Residue replacements in a minibinder against a bacterial toxin protein

The target is a toxin protein from bacteria.

Target sequence: MVKRIEYSKEKDEWLRKKRNISFQDVIEKIEKGEIISDQPHPNKERYSNQRIYVLFLNNYVYVVPYIETEKKIFLKTVYPNRKFTKQYLKGGKNEKEKI

Starting binder sequence: MAREYRFPPHDDNDILFAFDKEVSGMGSEKALEVMREILEAGKSIESVSTLRFLLELLDILADYVERQNPSYEPEADRLVDAFEAILRERERRQ

All structures and all effects on binding described here are computed, and none has been measured in an experiment.

Trial 1 tests p.Glu56Ile/p.Glu84Asp on the starting design, which is the first reference. Binder Glu56, on helix 3, has only slight contact with target His41, Tyr47 and Tyr79. Binder Glu84, on helix 4, packs against target Lys83 and forms a salt bridge with it. The pair is predicted to improve binding, and both replacements enter the reference. Ile56 now packs against target Tyr79, while Asp84 keeps the salt bridge to Lys83 without the packing. A likely reason is that a greasy side chain suits the face of a tyrosine better than a charged one does, although the trial does not separate the two changes.

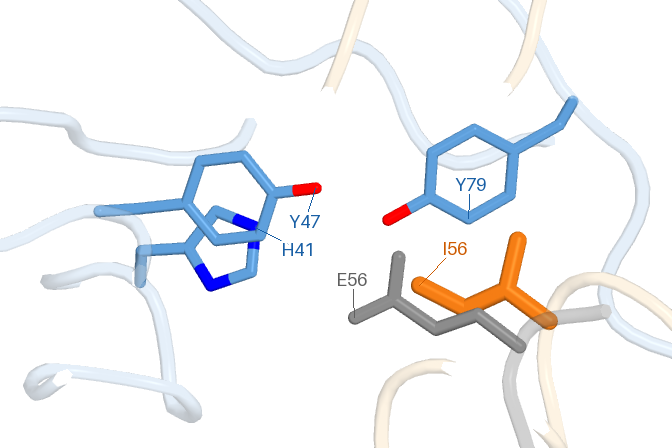
p.Glu56Ile in close-up, with the old side chain in gray, the new one in orange and target His41, Tyr47 and Tyr79 in blue. Each close-up shows one of several predicted models, with close polar atoms joined by dashes; the text counts only contacts that most of the models share.

Trial 2 combines p.Asp11Ser/p.Asn13Trp/p.Lys21Ala. In the reference, binder Asp11 hydrogen-bonds to target Gln50 and forms a salt bridge with target Lys76. Binder Asn13, near the start of helix 1, also hydrogen-bonds to Gln50 and packs among target Tyr47, Pro65, Lys76 and Thr77. Binder Lys21 pairs with target Glu10 and lies against target Trp14. Predicted affinity is much lower, and the reference stands. The model does not place this variant reliably, so its new contacts cannot be described. The loss may reflect the removal of two charged partners and the bulk of tryptophan at a position held by a small polar residue.

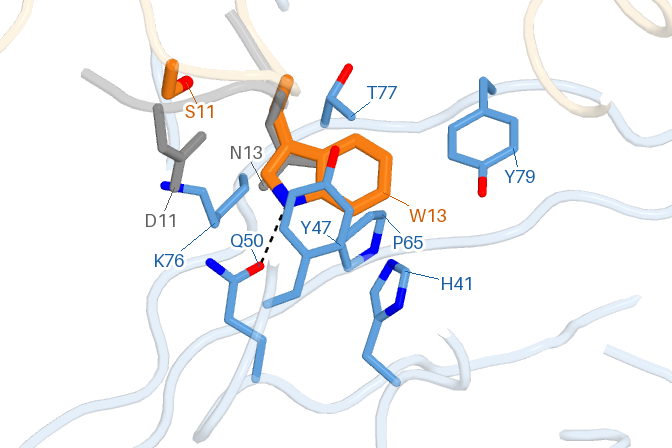
p.Asn13Trp and p.Asp11Ser in close-up, with target His41, Tyr47, Gln50, Pro65, Lys76, Thr77 and Tyr79.

Trial 3 makes p.Asp12Val/p.Asp59Asn. Binder Asp12, on helix 1, forms a salt bridge with target Arg46 and packs on target Tyr47; binder Asp59, on helix 3, packs on target Asn81 and Arg82. The predicted effect is negative, and neither replacement is kept. Val12 still packs on Arg46 and Tyr47, and Asn59 still touches Asn81 and hydrogen-bonds to the backbone of target Lys83. What disappears is negative charge beside a basic surface, which probably matters more than the packing that remains.

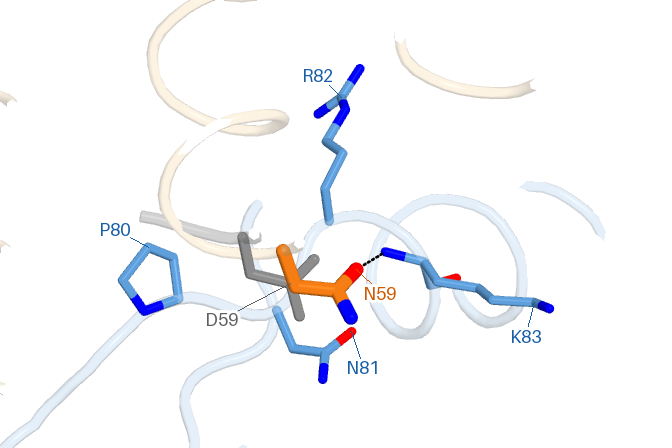
p.Asp59Asn in close-up, with target Pro80, Asn81, Arg82 and Lys83.

Trial 4 introduces p.Thr50Glu/p.Leu54Gln/p.Arg88Glu. Binder Thr50, on helix 3, makes marginal contact with target Arg46, and binder Leu54 has no lasting contact with the target. Binder Arg88, on helix 4, sits close to target Lys83 and Lys98, which carry the same charge. The trio is expected to help binding, and all three replacements are carried forward. Glu50 forms a salt bridge with Arg46 and Glu88 forms one with Lys83, while Gln54 remains without a steady partner. The gain plausibly comes from attraction replacing a weak contact at one site and repulsion at another, but the share of each replacement is unknown.

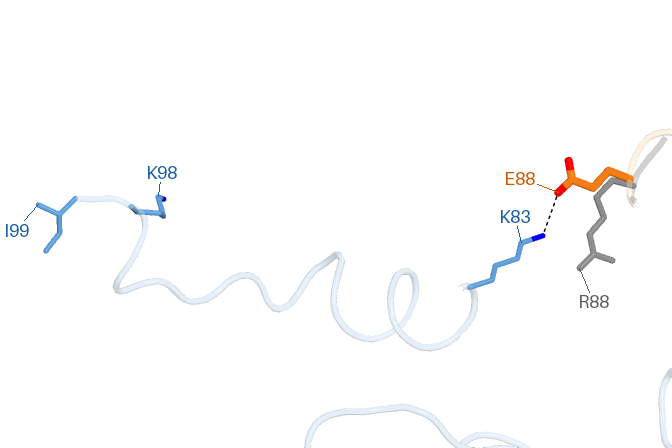
p.Arg88Glu in close-up, with target Lys83, Lys98 and Ile99.

Trial 5 applies p.Leu16Ile/p.Glu50Lys/p.Glu66Ala. Binder Leu16, on helix 1, packs on target Tyr79; binder Glu50 pairs with target Arg46; and binder Glu66, on helix 3, pairs with target Arg82. The combination is predicted to impair binding severely, and the reference is unchanged. Ile16 keeps its place against Tyr79, but Lys50 and Ala66 hardly meet their arginines. Two salt bridges are gone, and lysine brings a positive charge towards Arg46, which is the simplest explanation.

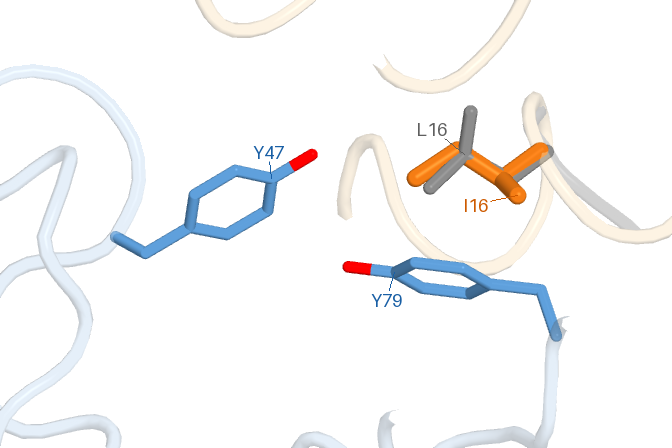
p.Leu16Ile in close-up, with target Tyr47 and Tyr79.

Trial 6 pairs p.Asn13Leu/p.Ser24Trp. Binder Asn13 has the hydrogen bond to target Gln50 and the packing described above; binder Ser24, on helix 1, just reaches target Trp14. Here predicted affinity is far lower, and the two replacements are dropped. Leu13 still packs on target Tyr47, Pro65 and Lys76 but cannot hydrogen-bond to Gln50 through its side chain. Trp24 does gain packing on target Trp14 and Lys18. The lost polar contact at position 13 may outweigh that added surface.

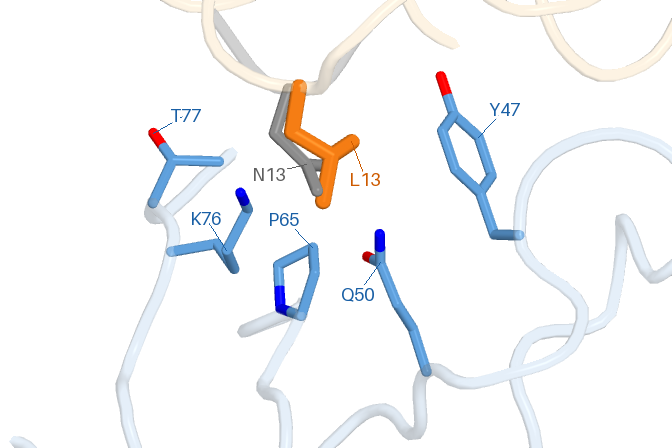
p.Asn13Leu in close-up, with target Tyr47, Gln50, Pro65, Lys76 and Thr77.

Trial 7 brings together p.Pro8Arg/p.Asp12Pro/p.Asp59Asn. Binder Pro8, in the loop before helix 1, packs on target Phe74 and Lys76. Binder Asp12 pairs with target Arg46, and binder Asp59 packs on target Asn81 and hydrogen-bonds to the backbone of target Arg82. Binding is expected to be hurt badly, so the reference stays in place. Arg8 finds no steady contact, and Pro12 packs on Arg46 and Tyr47 without a charge to offer. Asn59 keeps both the packing and the hydrogen bond. New contacts between the binder's first two residues and target Ile5 and Tyr7 do not rescue the prediction. Loss of acidic charge near basic residues is again a reasonable inference.

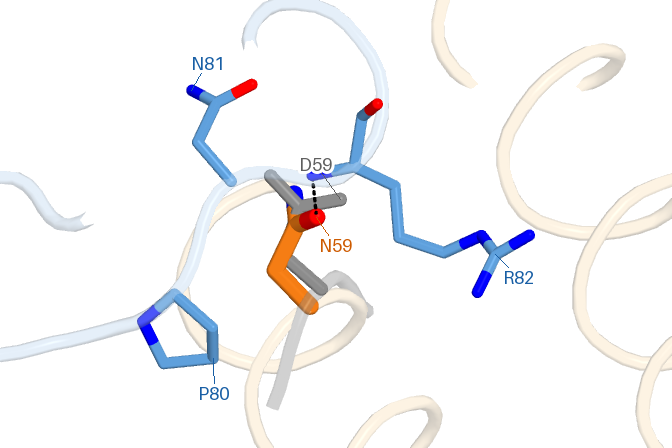
p.Asp59Asn in close-up, with target Pro80, Asn81 and Arg82.

Trial 8 contains p.Asp11Phe/p.Phe53Ile. Binder Asp11 holds target Gln50 and Lys76 through a hydrogen bond and a salt bridge, and binder Phe53, on helix 3, packs on target Arg46. The predicted effect is strongly negative, and nothing is carried forward. The modelled complex is too uncertain for any new contact to be read from it. Phenylalanine at position 11 can replace neither polar interaction, which probably contributes; the role of Ile53 is unclear.

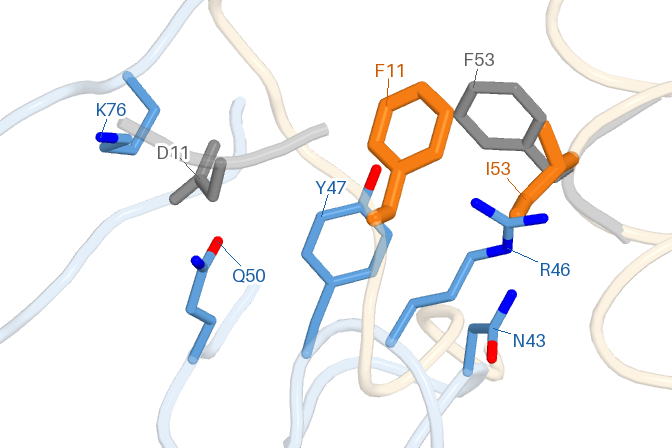
p.Asp11Phe and p.Phe53Ile laid onto the earlier design's pose, with target Asn43, Arg46, Tyr47, Gln50 and Lys76.

Trial 9 joins p.Asp12Lys/p.Phe17Arg. Binder Asp12 bridges to target Arg46 and packs on Tyr47, while binder Phe17, further along helix 1, packs on target Lys11 and Trp14. The model predicts a large loss of affinity, leaving the reference as it was. Again the variant has no dependable placement. Both replacements put positive charge near basic target residues, Arg46 in one case and Lys11 in the other, so repulsion is a likely cause.

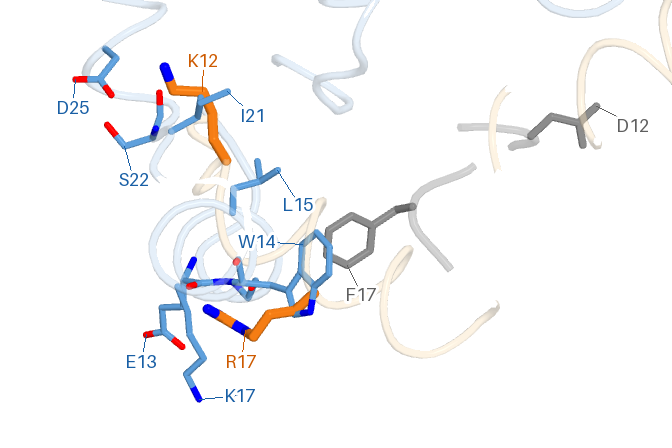
p.Asp12Lys and p.Phe17Arg laid onto the earlier design's pose, with target Glu10, Glu13, Trp14, Leu15, Lys17, Ile21, Ser22 and Asp25.

Trial 10 changes p.Ile56Ala/p.Ile60Phe/p.Asp77Asn. Binder Ile56 and Ile60, both on helix 3, pack on target Tyr79. Binder Asp77, on helix 4, packs on target Arg82 and forms salt bridges with Arg82 and Lys86. This set is predicted to impair binding greatly and is not kept. Ala56 loses steady contact, Phe60 packs on Tyr79 and target Pro80, and Asn77 retains only a hydrogen bond to Arg82. Less greasy surface at position 56 and less negative charge at position 77 both fit the result, and the trial cannot rank them.

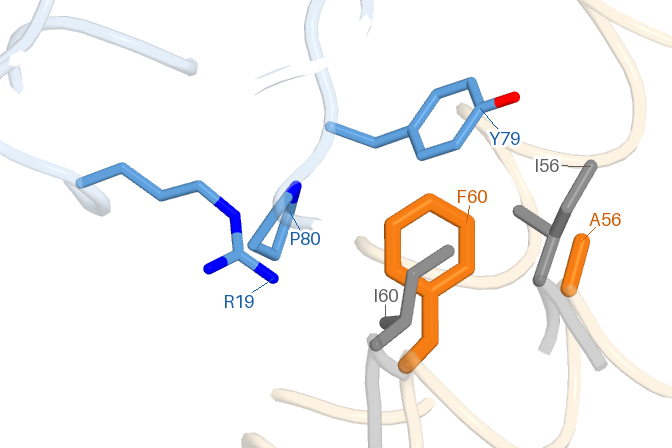
p.Ile60Phe and p.Ile56Ala in close-up, with target Arg19, Tyr79 and Pro80.

Trial 11 trims side chains with p.Pro8Ala/p.Leu16Ala/p.Glu66Gln. Binder Pro8 packs on target Phe74 and Lys76, binder Leu16 on target Tyr79, and binder Glu66 forms a salt bridge with target Arg82. Predicted affinity drops sharply, and the reference remains. Ala8 and Ala16 have no steady target contact, and Gln66 exchanges the salt bridge for a hydrogen bond to Arg82. Smaller side chains leaving nonpolar contacts unfilled, together with a lost charge, offer a plausible account.

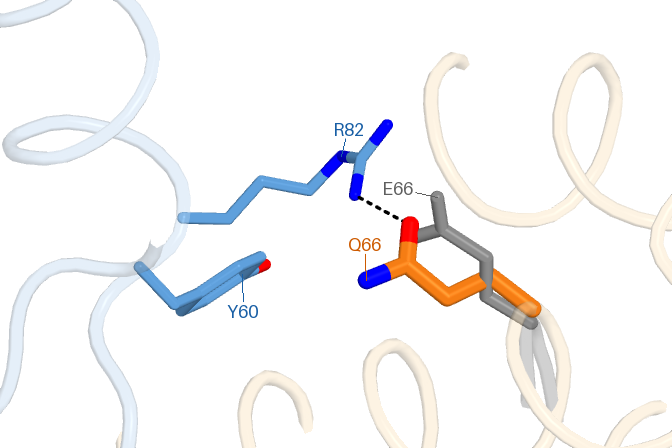
p.Glu66Gln in close-up, with target Tyr60 and Arg82.

Trial 12 sets p.Asp20Pro/p.Asp77Asn. Binder Asp20, within helix 1, packs on target Trp14 and forms a salt bridge with target Arg19; binder Asp77 pairs with target Arg82 and Lys86. The pair is expected to hurt binding substantially, and it is set aside. No trustworthy pose emerges, so the new contacts are unknown. Proline tends to disrupt a helix and both replacements remove a negative charge, either of which could contribute.

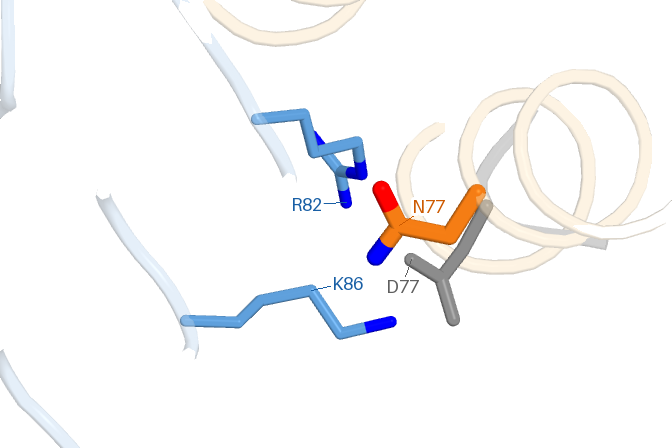
p.Asp77Asn laid onto the earlier design's pose, with target Arg82 and Lys86.

Trial 13 examines p.Asp12His/p.Asp84Glu. Binder Asp12 forms its salt bridge with target Arg46 and packs on Tyr47, and binder Asp84 forms one with target Lys83. Predicted affinity is lower, though not drastically, and the reference is retained. His12 hydrogen-bonds to Arg46 and packs on both target residues; Glu84 packs on Lys83 but no longer shows the salt bridge. Weaker charge pairing at the two sites is the probable reason.

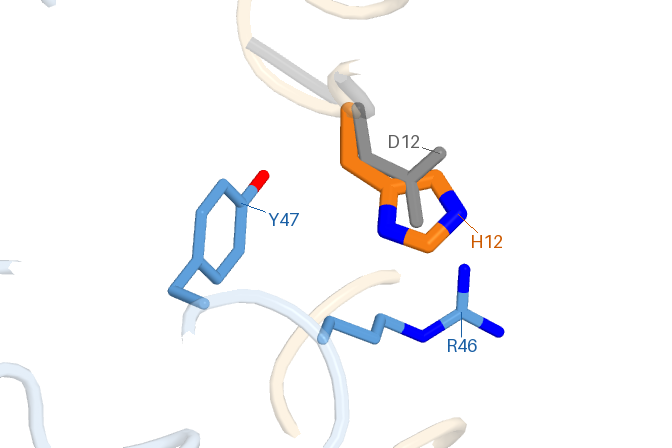
p.Asp12His in close-up, with target Arg46 and Tyr47.

Trial 14 places p.Asn13Ser/p.Glu50Leu. Binder Asn13 hydrogen-bonds to target Gln50 and packs on Tyr47, Pro65, Lys76 and Thr77, and binder Glu50 forms its salt bridge with target Arg46. The outcome is a large predicted loss, and neither replacement is adopted. Ser13 hydrogen-bonds to target Lys11 and packs on Lys76 and Thr77, but gives up Gln50, Tyr47 and Pro65. Leu50 has no steady partner, as might be expected of a nonpolar residue facing an arginine.

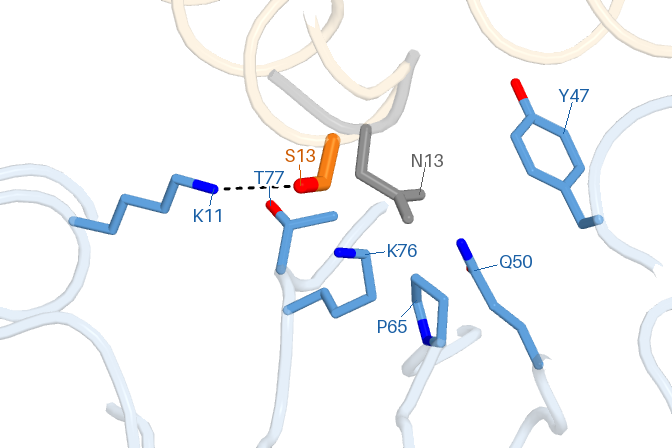
p.Asn13Ser in close-up, with target Lys11, Tyr47, Gln50, Pro65, Lys76 and Thr77.

Trial 15 couples p.Ser24Asp/p.Asp63Ala. Binder Ser24 only grazes target Trp14, whereas binder Asp63, on helix 3, forms a salt bridge with target Arg19 and packs on target Pro80. The pair is predicted to improve binding, and both replacements join the reference. Asp24 forms salt bridges with target Lys18 and Arg19 and packs on Trp14 and Arg19, while Ala63 still packs on Pro80. The new acid can thus take over the pairing with Arg19 and add Lys18, which may explain the gain.

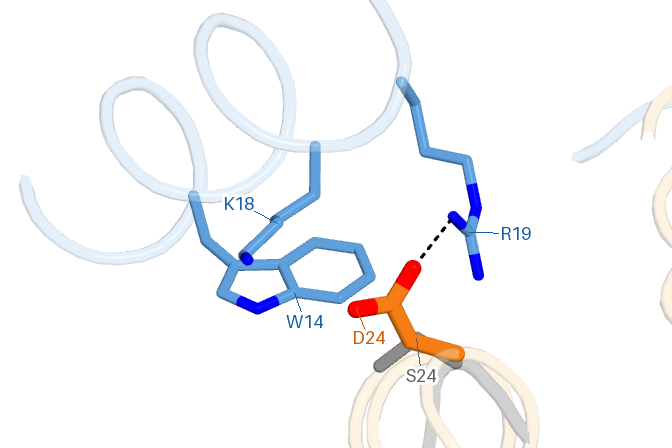
p.Ser24Asp in close-up, with target Trp14, Lys18 and Arg19.

Trial 16 evaluates p.Asn13Gln/p.Glu73Lys. Binder Asn13 has the contacts already given, and binder Glu73, on helix 4, packs on target Arg82 and forms a salt bridge with it. The predicted effect is negative, so the reference from trial 15 is kept. Gln13 preserves the hydrogen bond to target Gln50 and most of the packing, losing only Thr77. Lys73 has no steady contact, consistent with repulsion from Arg82.

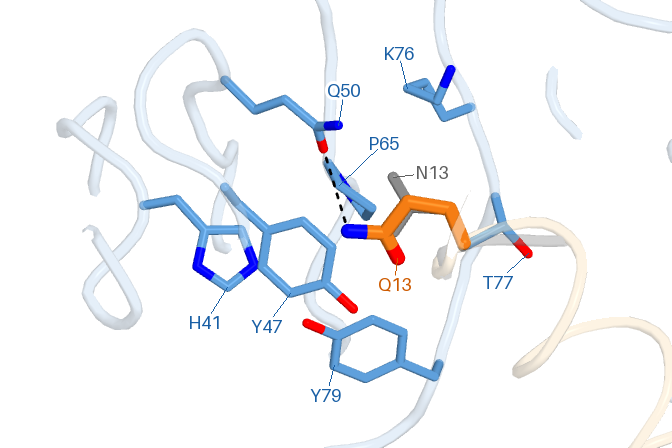
p.Asn13Gln in close-up, with target His41, Tyr47, Gln50, Pro65, Lys76, Thr77 and Tyr79.

The best design overall is the one from trial 15, and its predicted binding is far better than that of the starting design. It carries p.Ser24Asp/p.Thr50Glu/p.Leu54Gln/p.Glu56Ile/p.Asp63Ala/p.Glu84Asp/p.Arg88Glu.

Final binder sequence: MAREYRFPPHDDNDILFAFDKEVDGMGSEKALEVMREILEAGKSIESVSELRFQLILLDILAAYVERQNPSYEPEADRLVDAFDAILEERERRQ

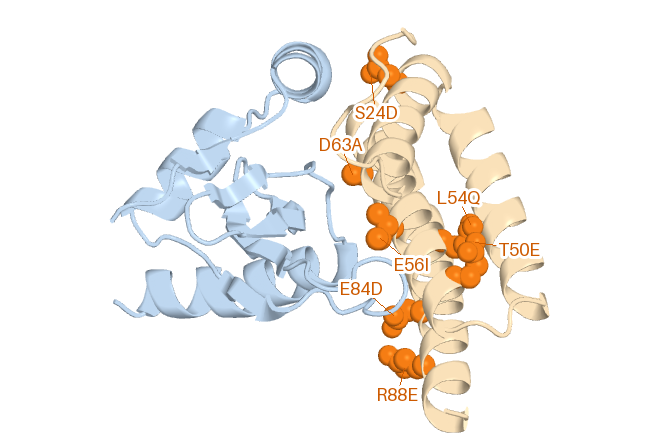
The whole final complex, with the target in pale blue, the binder in pale orange and the side chains that differ from the start as orange spheres.

The predictions favor a binder that sets acidic side chains against this target's many lysines and arginines. In the final model, Asp12 and Glu50 face target Arg46, Asp20 and Asp24 face Arg19, and Glu66, Glu73 and Asp77 face Arg82, while Asp84 and Glu88 face Lys83. Neutral or basic replacements at positions 12, 50, 66, 73 and 77 appear only in losing combinations. Position 63 shows that an acid is not needed everywhere: alanine is tolerated there when Asp24 arrives alongside it.

Between the charges, the target offers Tyr79 and Trp14 as nonpolar ground. Leu16, Ile56 and Ile60 pack on Tyr79, and Phe17 packs on Trp14. Alanine at 16 or 56, and arginine at 17, occur only in trials that lose. Isoleucine at 16 and phenylalanine at 60 keep the tyrosine contact yet also sit in losing sets, so their own effects remain open.

Near target Gln50 the favored residues are polar and specific. Asp11 also pairs with Lys76, and neither serine nor phenylalanine there belongs to a winning set. Asn13 is best left alone on present evidence, since tryptophan, leucine, serine and glutamine all accompany predicted losses, the smallest of them with glutamine. Asp59 likewise looks preferable to asparagine, which is in two losing sets despite keeping contacts.

Things to avoid are positive charge facing the basic patches, proline within helix 1, and trading a polar contact for mere bulk. Because every trial combines replacements, these lessons describe patterns across sets, not the proven effect of any single residue.